# Mutations in a minibinder against a MobA-like NTP transferase domain-containing protein

The target is a MobA-like NTP transferase domain-containing protein from Comamonadaceae.

Target sequence: MILLPTVIVLAAGKGERFIASGAHEDKLNADLCGRRVRDHVLAAVHASGLPFHTVEREHIQHLANPGMADSIACGIQATLSAKGWLILPADLPLIQPQTLHKVAEALAAHSIVVPYYRGKKGHPVGFQASFKDALVQLRGDEGARSVVAAHTYLALEVEDQGVVCDVDTLELLEEARAHMQNPHFQLGRTR

Starting binder sequence: MSEEEKKKLLKEVIKETLEKAIKYAKEGDIERALRYLRRYIFLKENGASLFWWSPDKLRFFAEE

This is the structural model for those sequences.
Amino acid sequence: MILLPTVIVLAAGKGERFIASGAHEDKLNADLCGRRVRDHVLAAVHASGLPFHTVEREHIQHLANPGMADSIACGIQATLSAKGWLILPADLPLIQPQTLHKVAEALAAHSIVVPYYRGKKGHPVGFQASFKDALVQLRGDEGARSVVAAHTYLALEVEDQGVVCDVDTLELLEEARAHMQNPHFQLGRTR
Amino acid sequence: MSEEEKKKLLKEVIKETLEKAIKYAKEGDIERALRYLRRYIFLKENGASLFWWSPDKLRFFAEE
């Protein structure tokens, strides 16, 4: 029951791989069981009760060739008074609010927290407030990988397969739909 | 879980979020009161569209 970190929801991506798989709309706006993909993620964030800020395409479109790291830096800049951050892509519609809390709780004792499902690295990645300067300076396509790689972090094993189930293609979207309609359906990325 | 069981669960979760908002308001814990009030409002506006959410995800709206 420590200070609440802020969730930075990354919703500025174009979803090029999703369009290449045959989709007629971007992945964050694609329908999944009656809601947009991004809206499932936002519902989980609302359920968590954590403060949050969503980074939209318009927030970074003024930059030349913006990437995921630019979106992260933008979100950090908008929330400089936060007590820490959870970096959460908006293409993980199966994410559980319980997982957001587990990462947030672990930040009380660990400067960086990375959730894992069955050995696979997932999201959200948590950072203590001391990482403000490193995060706000991020640029390019690699997200926060350089910061994580340069520091010791907690690999937090969770039972939420949603931490690794980003919907990058129409096939992955249909697997997420099948899982939502039948929780025993095994997602391909979690095998 | 049947549709009827899910509808009952949603009603229970909505009631619990409101009860917690009221509880914390009476205790003077304004931050928690607002947290549960926002959860309650979100569920009232969007809860029907969460039909396919698991029971554990839905129940979390009312949890600490």

All structures and binding effects here are predictions from computer-modelled interfaces, not measurements.

## Arg32 to Pro

Changing binder Arg32 to Pro makes predicted binding weaker than in the starting design. The arginine, in helix 2, only grazes target Met1, yet the mutant cannot be placed reliably on the target. Proline lacks a backbone amide hydrogen and probably disturbs the helix.

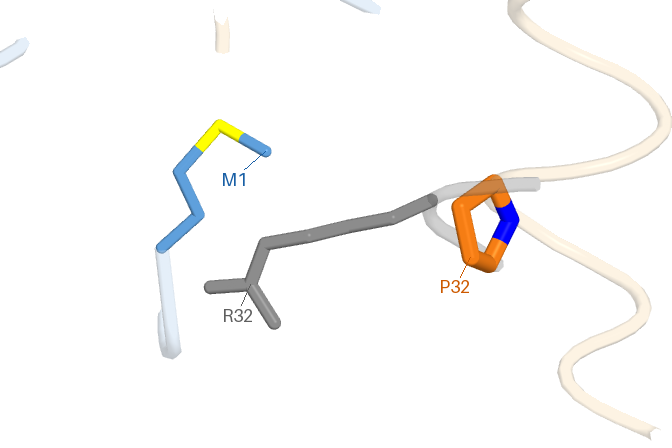
Arg32 to Pro near target Met1, with the old side chain gray, the new one orange and target residues blue. These views use one predicted model apiece and draw its polar contacts as dashes; only those that persist from model to model count as bonds in the text.

## Lys57 to Phe

Binder Lys57 to Phe also gives weaker predicted binding. From helix 4, the lysine brushes the target stretch from Leu94 to Gln98, whereas the mutant has no dependable docking position. A rigid, nonpolar ring may fit poorly beside the target's glutamines. The starting design remains the current lead.

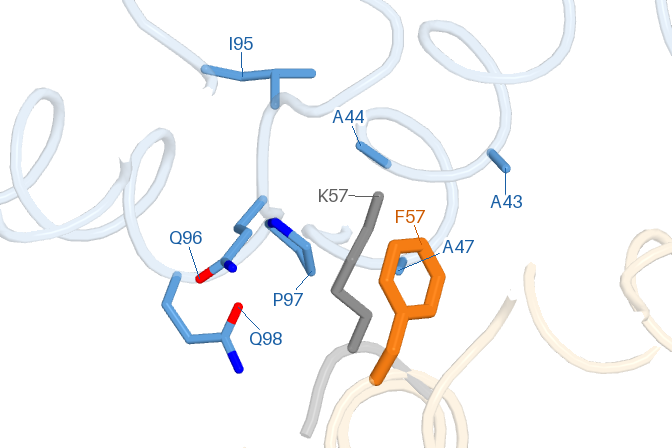
Lys57 to Phe, with target Ala43, Ala44, Ala47 and Ile95 to Gln98.

## Arg35 to His and Phe61 to Ile

With binder Arg35 changed to His and Phe61 to Ile, predicted binding is weaker. In the current lead, Arg35 in helix 2 rests against target Gly49, and Phe61 in helix 4 covers target Ala47. Both replacements are shorter and may fall short of those surfaces, but the mutant's placement is uncertain and their effects cannot be separated.

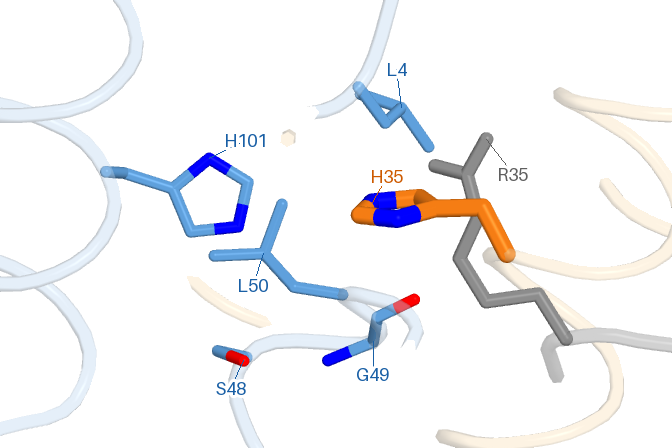
Arg35 to His, with target Leu4, Ser48, Gly49, Leu50 and His101.

## Arg32 to Glu and Ser49 to Thr

Combining binder Arg32 to Glu with Ser49 to Thr weakens predicted binding. Arg32 has only its marginal contact with target Met1, while Ser49, in helix 3, lies against target Arg35 and hydrogen bonds to it. The mutant has no well-defined pose. Either the charge reversal or threonine's branching, which helices tolerate poorly, could be responsible.

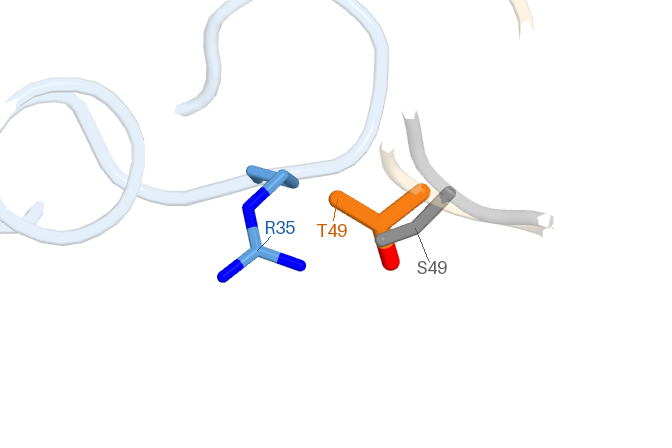
Ser49 to Thr beside target Arg35, with the mutant laid onto the earlier pose.

## Ser49 to Pro and Asp56 to Arg

The mutant with binder Ser49 to Pro and Asp56 to Arg is predicted to bind more weakly, and its docking is unresolved. Proline removes the hydroxyl available to target Arg35 and may distort helix 3. The other mutation reverses the charge of a helix 4 residue that just reaches target Gln98. Neither is tested alone.

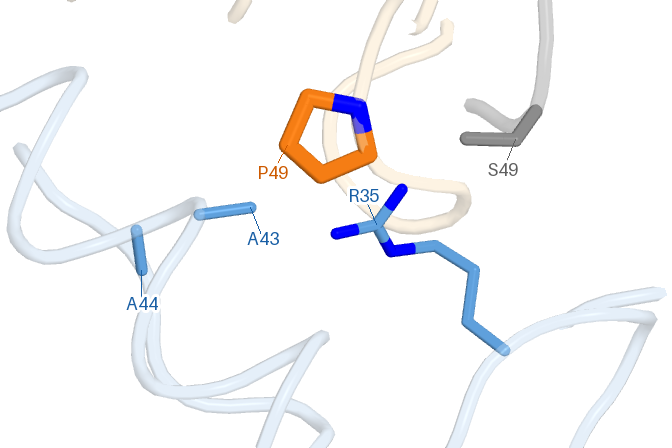
Ser49 to Pro near target Arg35, Ala43 and Ala44, with the mutant laid onto the earlier pose.

## Asn46 to Arg

Changing binder Asn46 to Arg makes predicted binding stronger, and this mutant becomes the current lead. The asparagine, in helix 2, skims target Arg35, but the new arginine has no lasting partner on the target.

Instead, the whole binder shifts. Its Arg35 now meets target His101, and its Arg38 lies against target Pro51 and hydrogen bonds to the backbone of target Gly49. Binder Ser49 lets go of target Arg35, and binder Phe42 leaves target Ala43. The gain seems to come from this repositioning, although the contacts do not show why the mutation causes it.

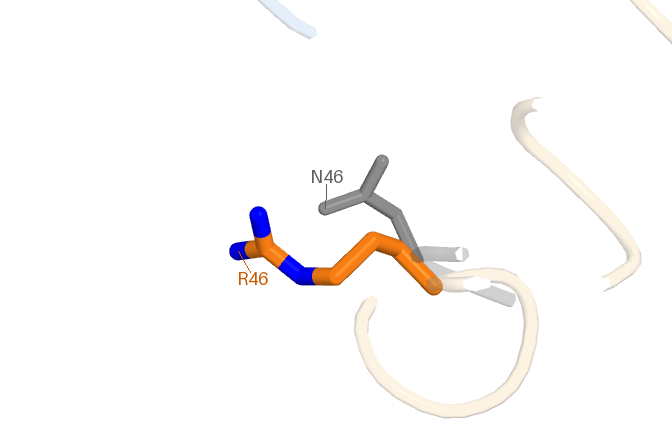
Asn46 to Arg, with the old binder laid onto the new pose and no target residue close enough to draw.

## Ile30 to Glu

Predicted binding is much weaker when binder Ile30 becomes Glu. This helix 2 isoleucine makes no persistent target contact, so the interface does not explain why the mutant loses a defined pose. A charge here may upset the binder's own hydrophobic packing.

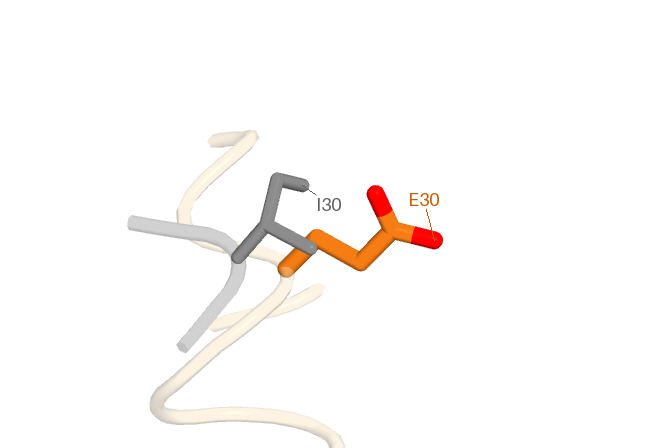
Ile30 to Glu, with no target residue close enough to draw.

## Arg35 to Ile

Binder Arg35 to Ile gives much weaker predicted binding than the current lead. The arginine lies across target Gly49 and His101, and the mutant cannot be docked with confidence. In this sequence and pose, a short, branched side chain may be unable to stand in for the long arginine.

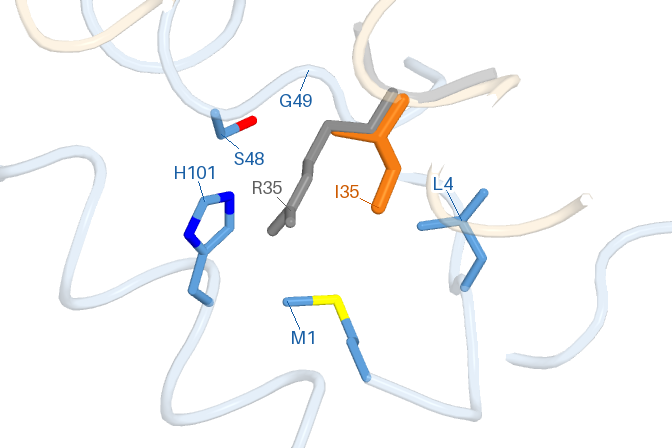
Arg35 to Ile near target Leu4, Gly49 and His101, with the mutant laid onto the earlier pose.

## Arg35 to Tyr and Phe42 to Gln

Together, binder Arg35 to Tyr and Phe42 to Gln make predicted binding much weaker. A stiff ring replaces the flexible chain against target Gly49 and His101, while a polar amide replaces the helix 2 ring against target His46. Either change could account for the mutant's lack of a reliable pose.

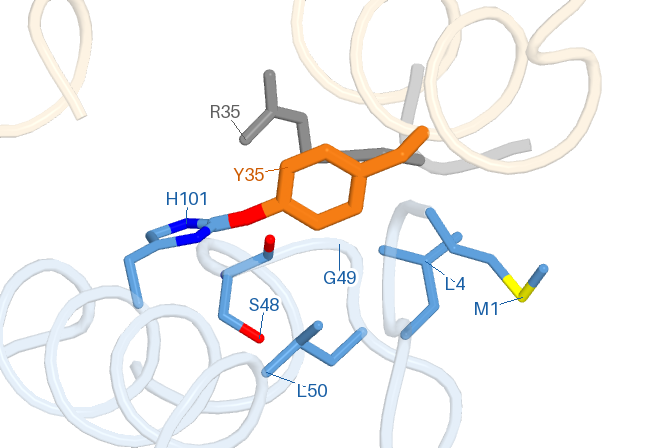
Arg35 to Tyr, with target Met1, Leu4, Ser48, Gly49, Leu50 and His101.

## Arg35 to Tyr and Phe61 to Val

Pairing binder Arg35 to Tyr with Phe61 to Val likewise leaves predicted binding much weaker and the docking uncertain. Phe61 covers target His46 and Ala47 in the current lead, a patch that valine may be too small to span. Tyrosine is common to this mutant and the previous one, but each also loses an interface phenylalanine, so the cause stays open.

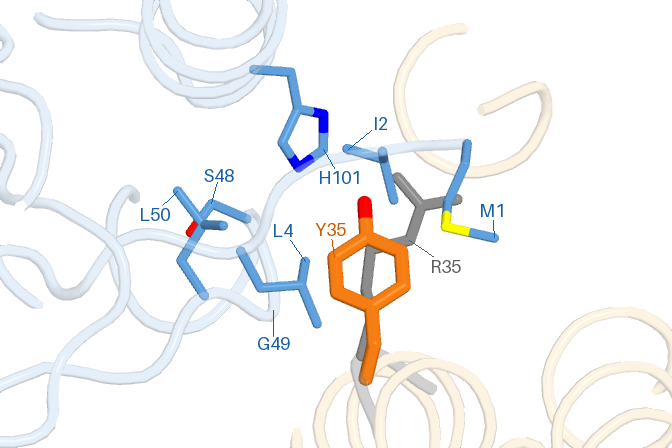
Arg35 to Tyr, with target Met1, Ile2, Leu4, Ser48 to Leu50 and His101.

## Glu31 to Met and Phe60 to Trp

With binder Glu31 changed to Met and Phe60 to Trp, predicted binding is stronger, and both mutations carry forward into the current lead. In helix 2, Glu31 sits against target Ile2 and Leu4, while Met31 rests on target Leu3 and Leu4, a nonpolar surface that should suit it better. In helix 4, Trp60 keeps the phenylalanine's contacts with target Ala47 and Pro97, gives up Gln98 and His101, and reaches Ala43 and Ala44. Small alanines plausibly leave room for the larger ring.

Elsewhere, binder Leu34 meets target Leu4, and binder Arg35 and Lys57 gain hydrogen bonds to target His101 and His40, respectively. Binder Arg38 loses its backbone hydrogen bond to target Gly49, and binder Trp52 leaves target His40 and Ala43. The gain cannot be assigned to either mutation alone.

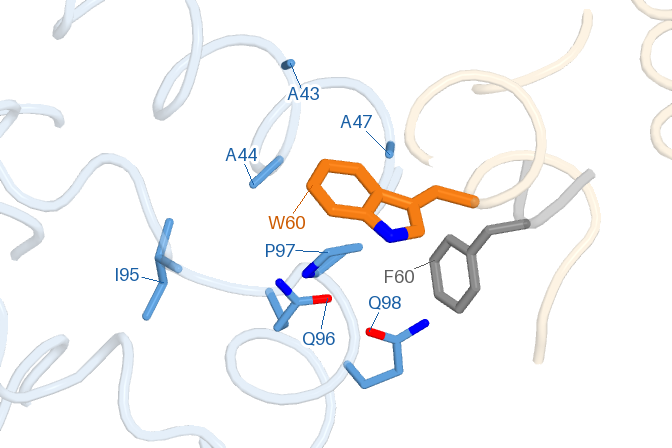
Phe60 to Trp, with target Ala43, Ala44, Ala47 and Ile95 to Gln98.

## Arg32 to Lys

Binder Arg32 to Lys weakens predicted binding. In the current lead, the arginine forms a salt bridge with target Glu105, whereas the lysine holds no consistent contact. Charge alone appears insufficient, and arginine's longer reach and broad guanidinium group probably matter.

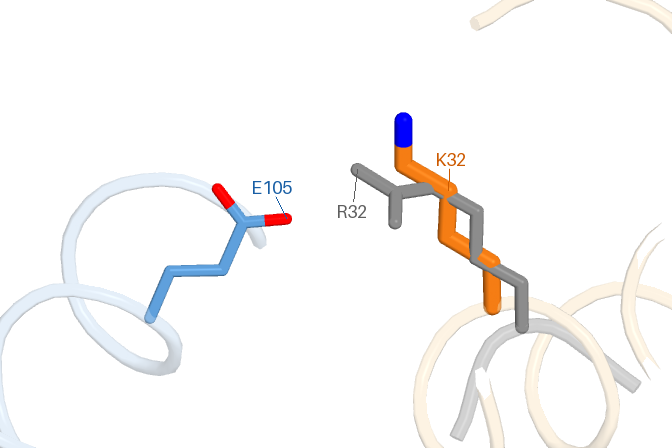
Arg32 to Lys beside target Glu105.

## Glu64 to Arg

Predicted binding becomes much weaker with binder Glu64 changed to Arg. This C-terminal glutamate only brushes target His101. The arginine finds no stable partner, and the binder adopts a different pose. So faint a contact does not explain the loss, though the charge reversal may favor another arrangement.

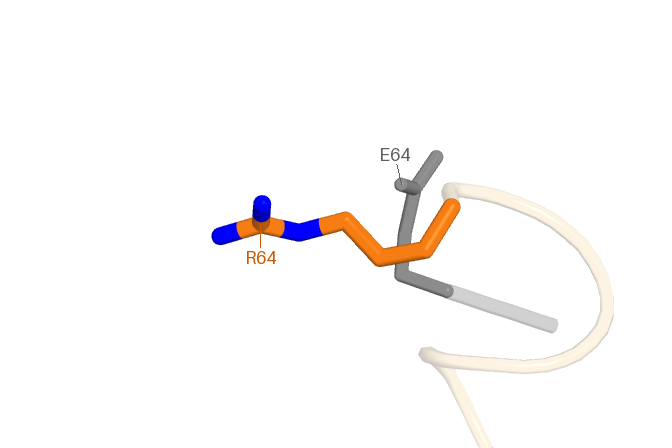
Glu64 to Arg, with no target residue close enough to draw.

## Phe61 to Glu

The binder Phe61 to Glu mutant is predicted to bind much more weakly. The ring that covers target His46 and Ala47 gives way to a carboxylate, and no reliable pose remains. Together with the earlier Ile and Val mutants, this isolated change suggests that the patch needs a broad, nonpolar side chain.

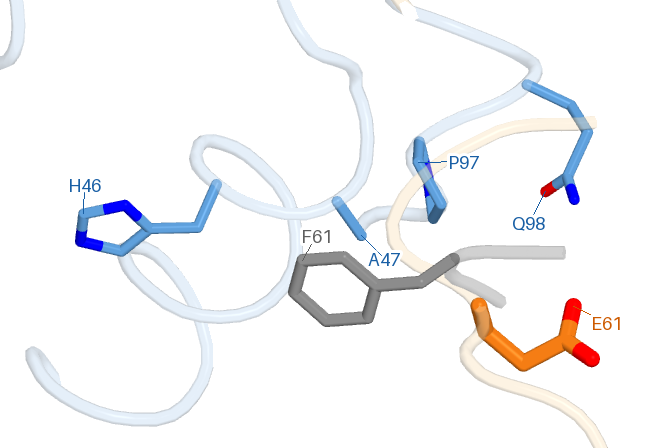
Phe61 to Glu near target His46, Ala47, Pro97 and Gln98, with the mutant laid onto the earlier pose.

## Arg38 to Asp

Changing binder Arg38 to Asp makes predicted binding much weaker. From helix 2, the arginine lies along Gly49 and Pro51 in a target loop, while the mutant's position on the target is unresolved. Aspartate is probably too short to cover this loop, and its charge is poorly matched to backbone carbonyls.

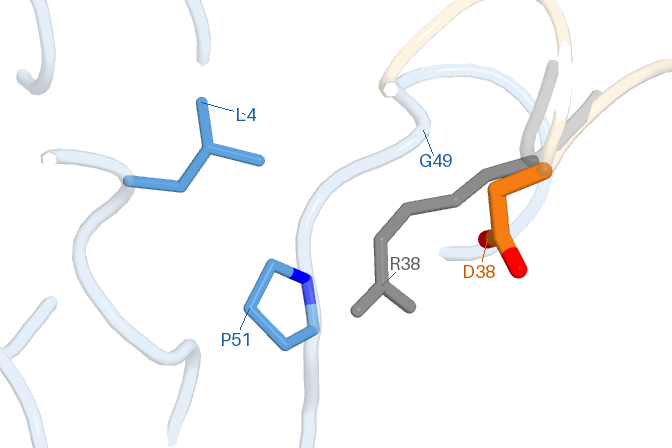
Arg38 to Asp near target Leu4, Gly49 and Pro51, with the mutant laid onto the earlier pose.

## Lys57 to Ser

For binder Lys57 to Ser, predicted binding is much weaker. The lysine hydrogen bonds to target His40, whereas the serine bonds to target Gln96 and Gln98 in a different pose. New hydrogen bonds need not mean a better interface: a long polar side chain here may help hold the binder in its more favorable orientation.

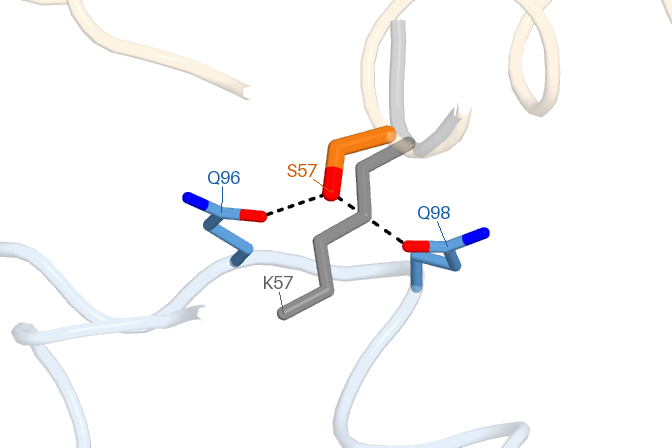
Lys57 to Ser beside target Gln96 and Gln98, with the old binder laid onto the new pose.

## Arg35 to Ile and Lys57 to Glu

Binder Arg35 to Ile combined with Lys57 to Glu gives stronger predicted binding, and the mutant becomes the current lead. Binder Arg35 had a hydrogen bond to target His101 and a salt bridge with target Glu105. Ile35 gives these up and nestles among target Leu4, Leu50 and His101, a largely nonpolar site. Glu57 trades the lysine's bond to target His40 for a salt bridge with target Arg35. Binder Arg38 regains its backbone hydrogen bond to target Gly49, while binder Trp52 loses contact with target Arg35.

Ile35 alone was strongly unfavorable in an earlier lead that lacked Met31 and Trp60. Its value therefore seems to depend on context, which could be supplied by those residues, by Glu57, or by both.

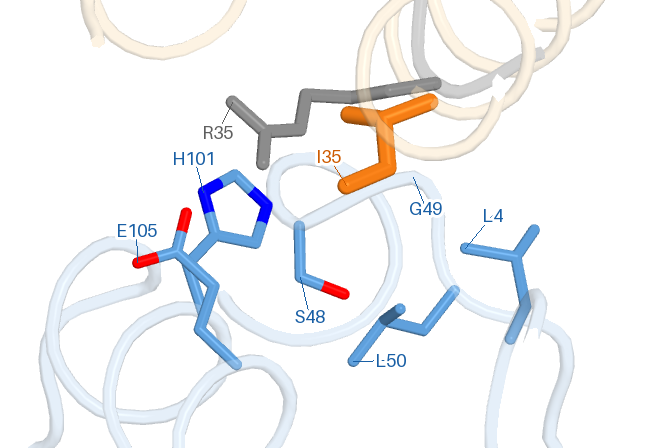
Arg35 to Ile, with target Leu4, Ser48, Gly49, Leu50, His101 and Glu105.

## Ile35 to Met and Arg39 to Val

With binder Ile35 changed to Met and Arg39 to Val, predicted binding is much weaker and the docking is no longer dependable. Flexible methionine may fit less snugly against target Leu4, Leu50 and His101. Valine cannot make the side-chain hydrogen bond that Arg39, in helix 2, offers the backbone of target Ala47. Either loss could contribute, and the current lead is retained.

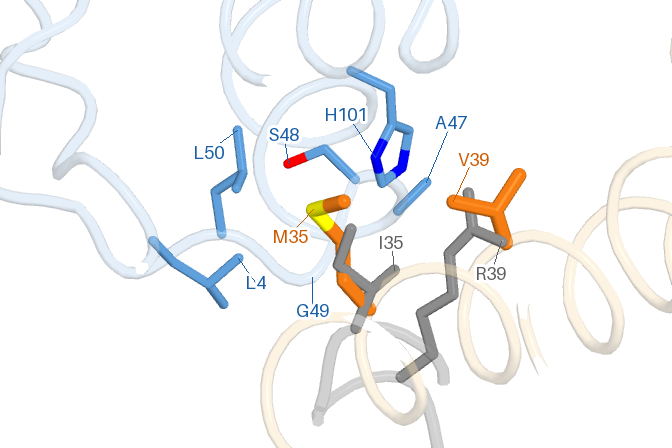
Ile35 to Met and Arg39 to Val, with target Leu4, Ala47 to Leu50 and His101.

## The resulting binder

The best design carries Glu31 to Met, Arg35 to Ile, Asn46 to Arg, Lys57 to Glu and Phe60 to Trp. Its predicted binding is much stronger than that of the starting design, and its interface is modelled with confidence.

Final binder sequence: MSEEEKKKLLKEVIKETLEKAIKYAKEGDIMRALIYLRRYIFLKERGASLFWWSPDELRWFAEE

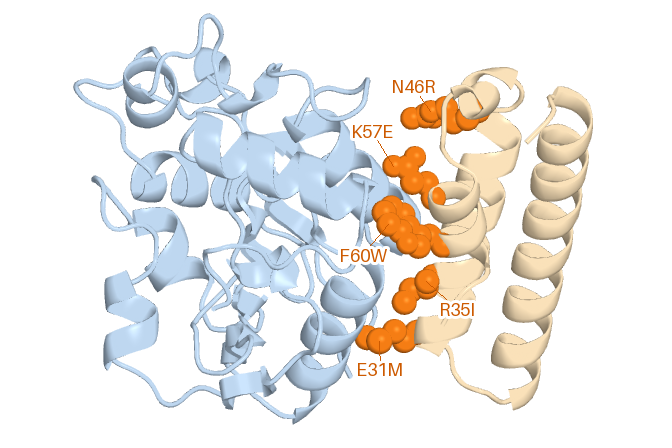
The final complex, with the target pale blue, the binder pale orange and side chains that differ from the start as orange spheres.

## What the target wants from a binder

The predictions favor an interface carried mainly by binder helices 2 and 4. On helix 2, they favor aliphatic side chains at Leu34 and Ile35 against target Leu4, with Ile35 also meeting target Leu50 and His101, although this isoleucine is favorable only alongside Met31, Trp60 and Glu57. Arginines supply the polar contacts: binder Arg32 pairs with target Glu105, and binder Arg38 and Arg39 bond to the backbone of target Gly49 and Ala47, respectively.

Large aromatic side chains suit the alanine-rich target helix. Binder Trp60 covers target Ala44, Ala47 and Pro97, binder Phe61 covers target His46 and Ala47, and binder Phe42 and Trp53 rest on target His46 and Ala43, respectively. Nearby, binder Glu57 pairs with target Arg35, and binder Glu63 hydrogen bonds to target Gln98.

The predictions disfavor proline in the binder's helices, lysine at binder position 32, acidic residues at 30, 38 and 61, serine or phenylalanine at 57, and arginine at 64. Smaller side chains at 39, 42 and 61 and rings at 35 also call for caution, though that evidence comes mostly from double mutants. Binder Arg46 improves predicted binding without a lasting target contact, so positions outside the interface matter too.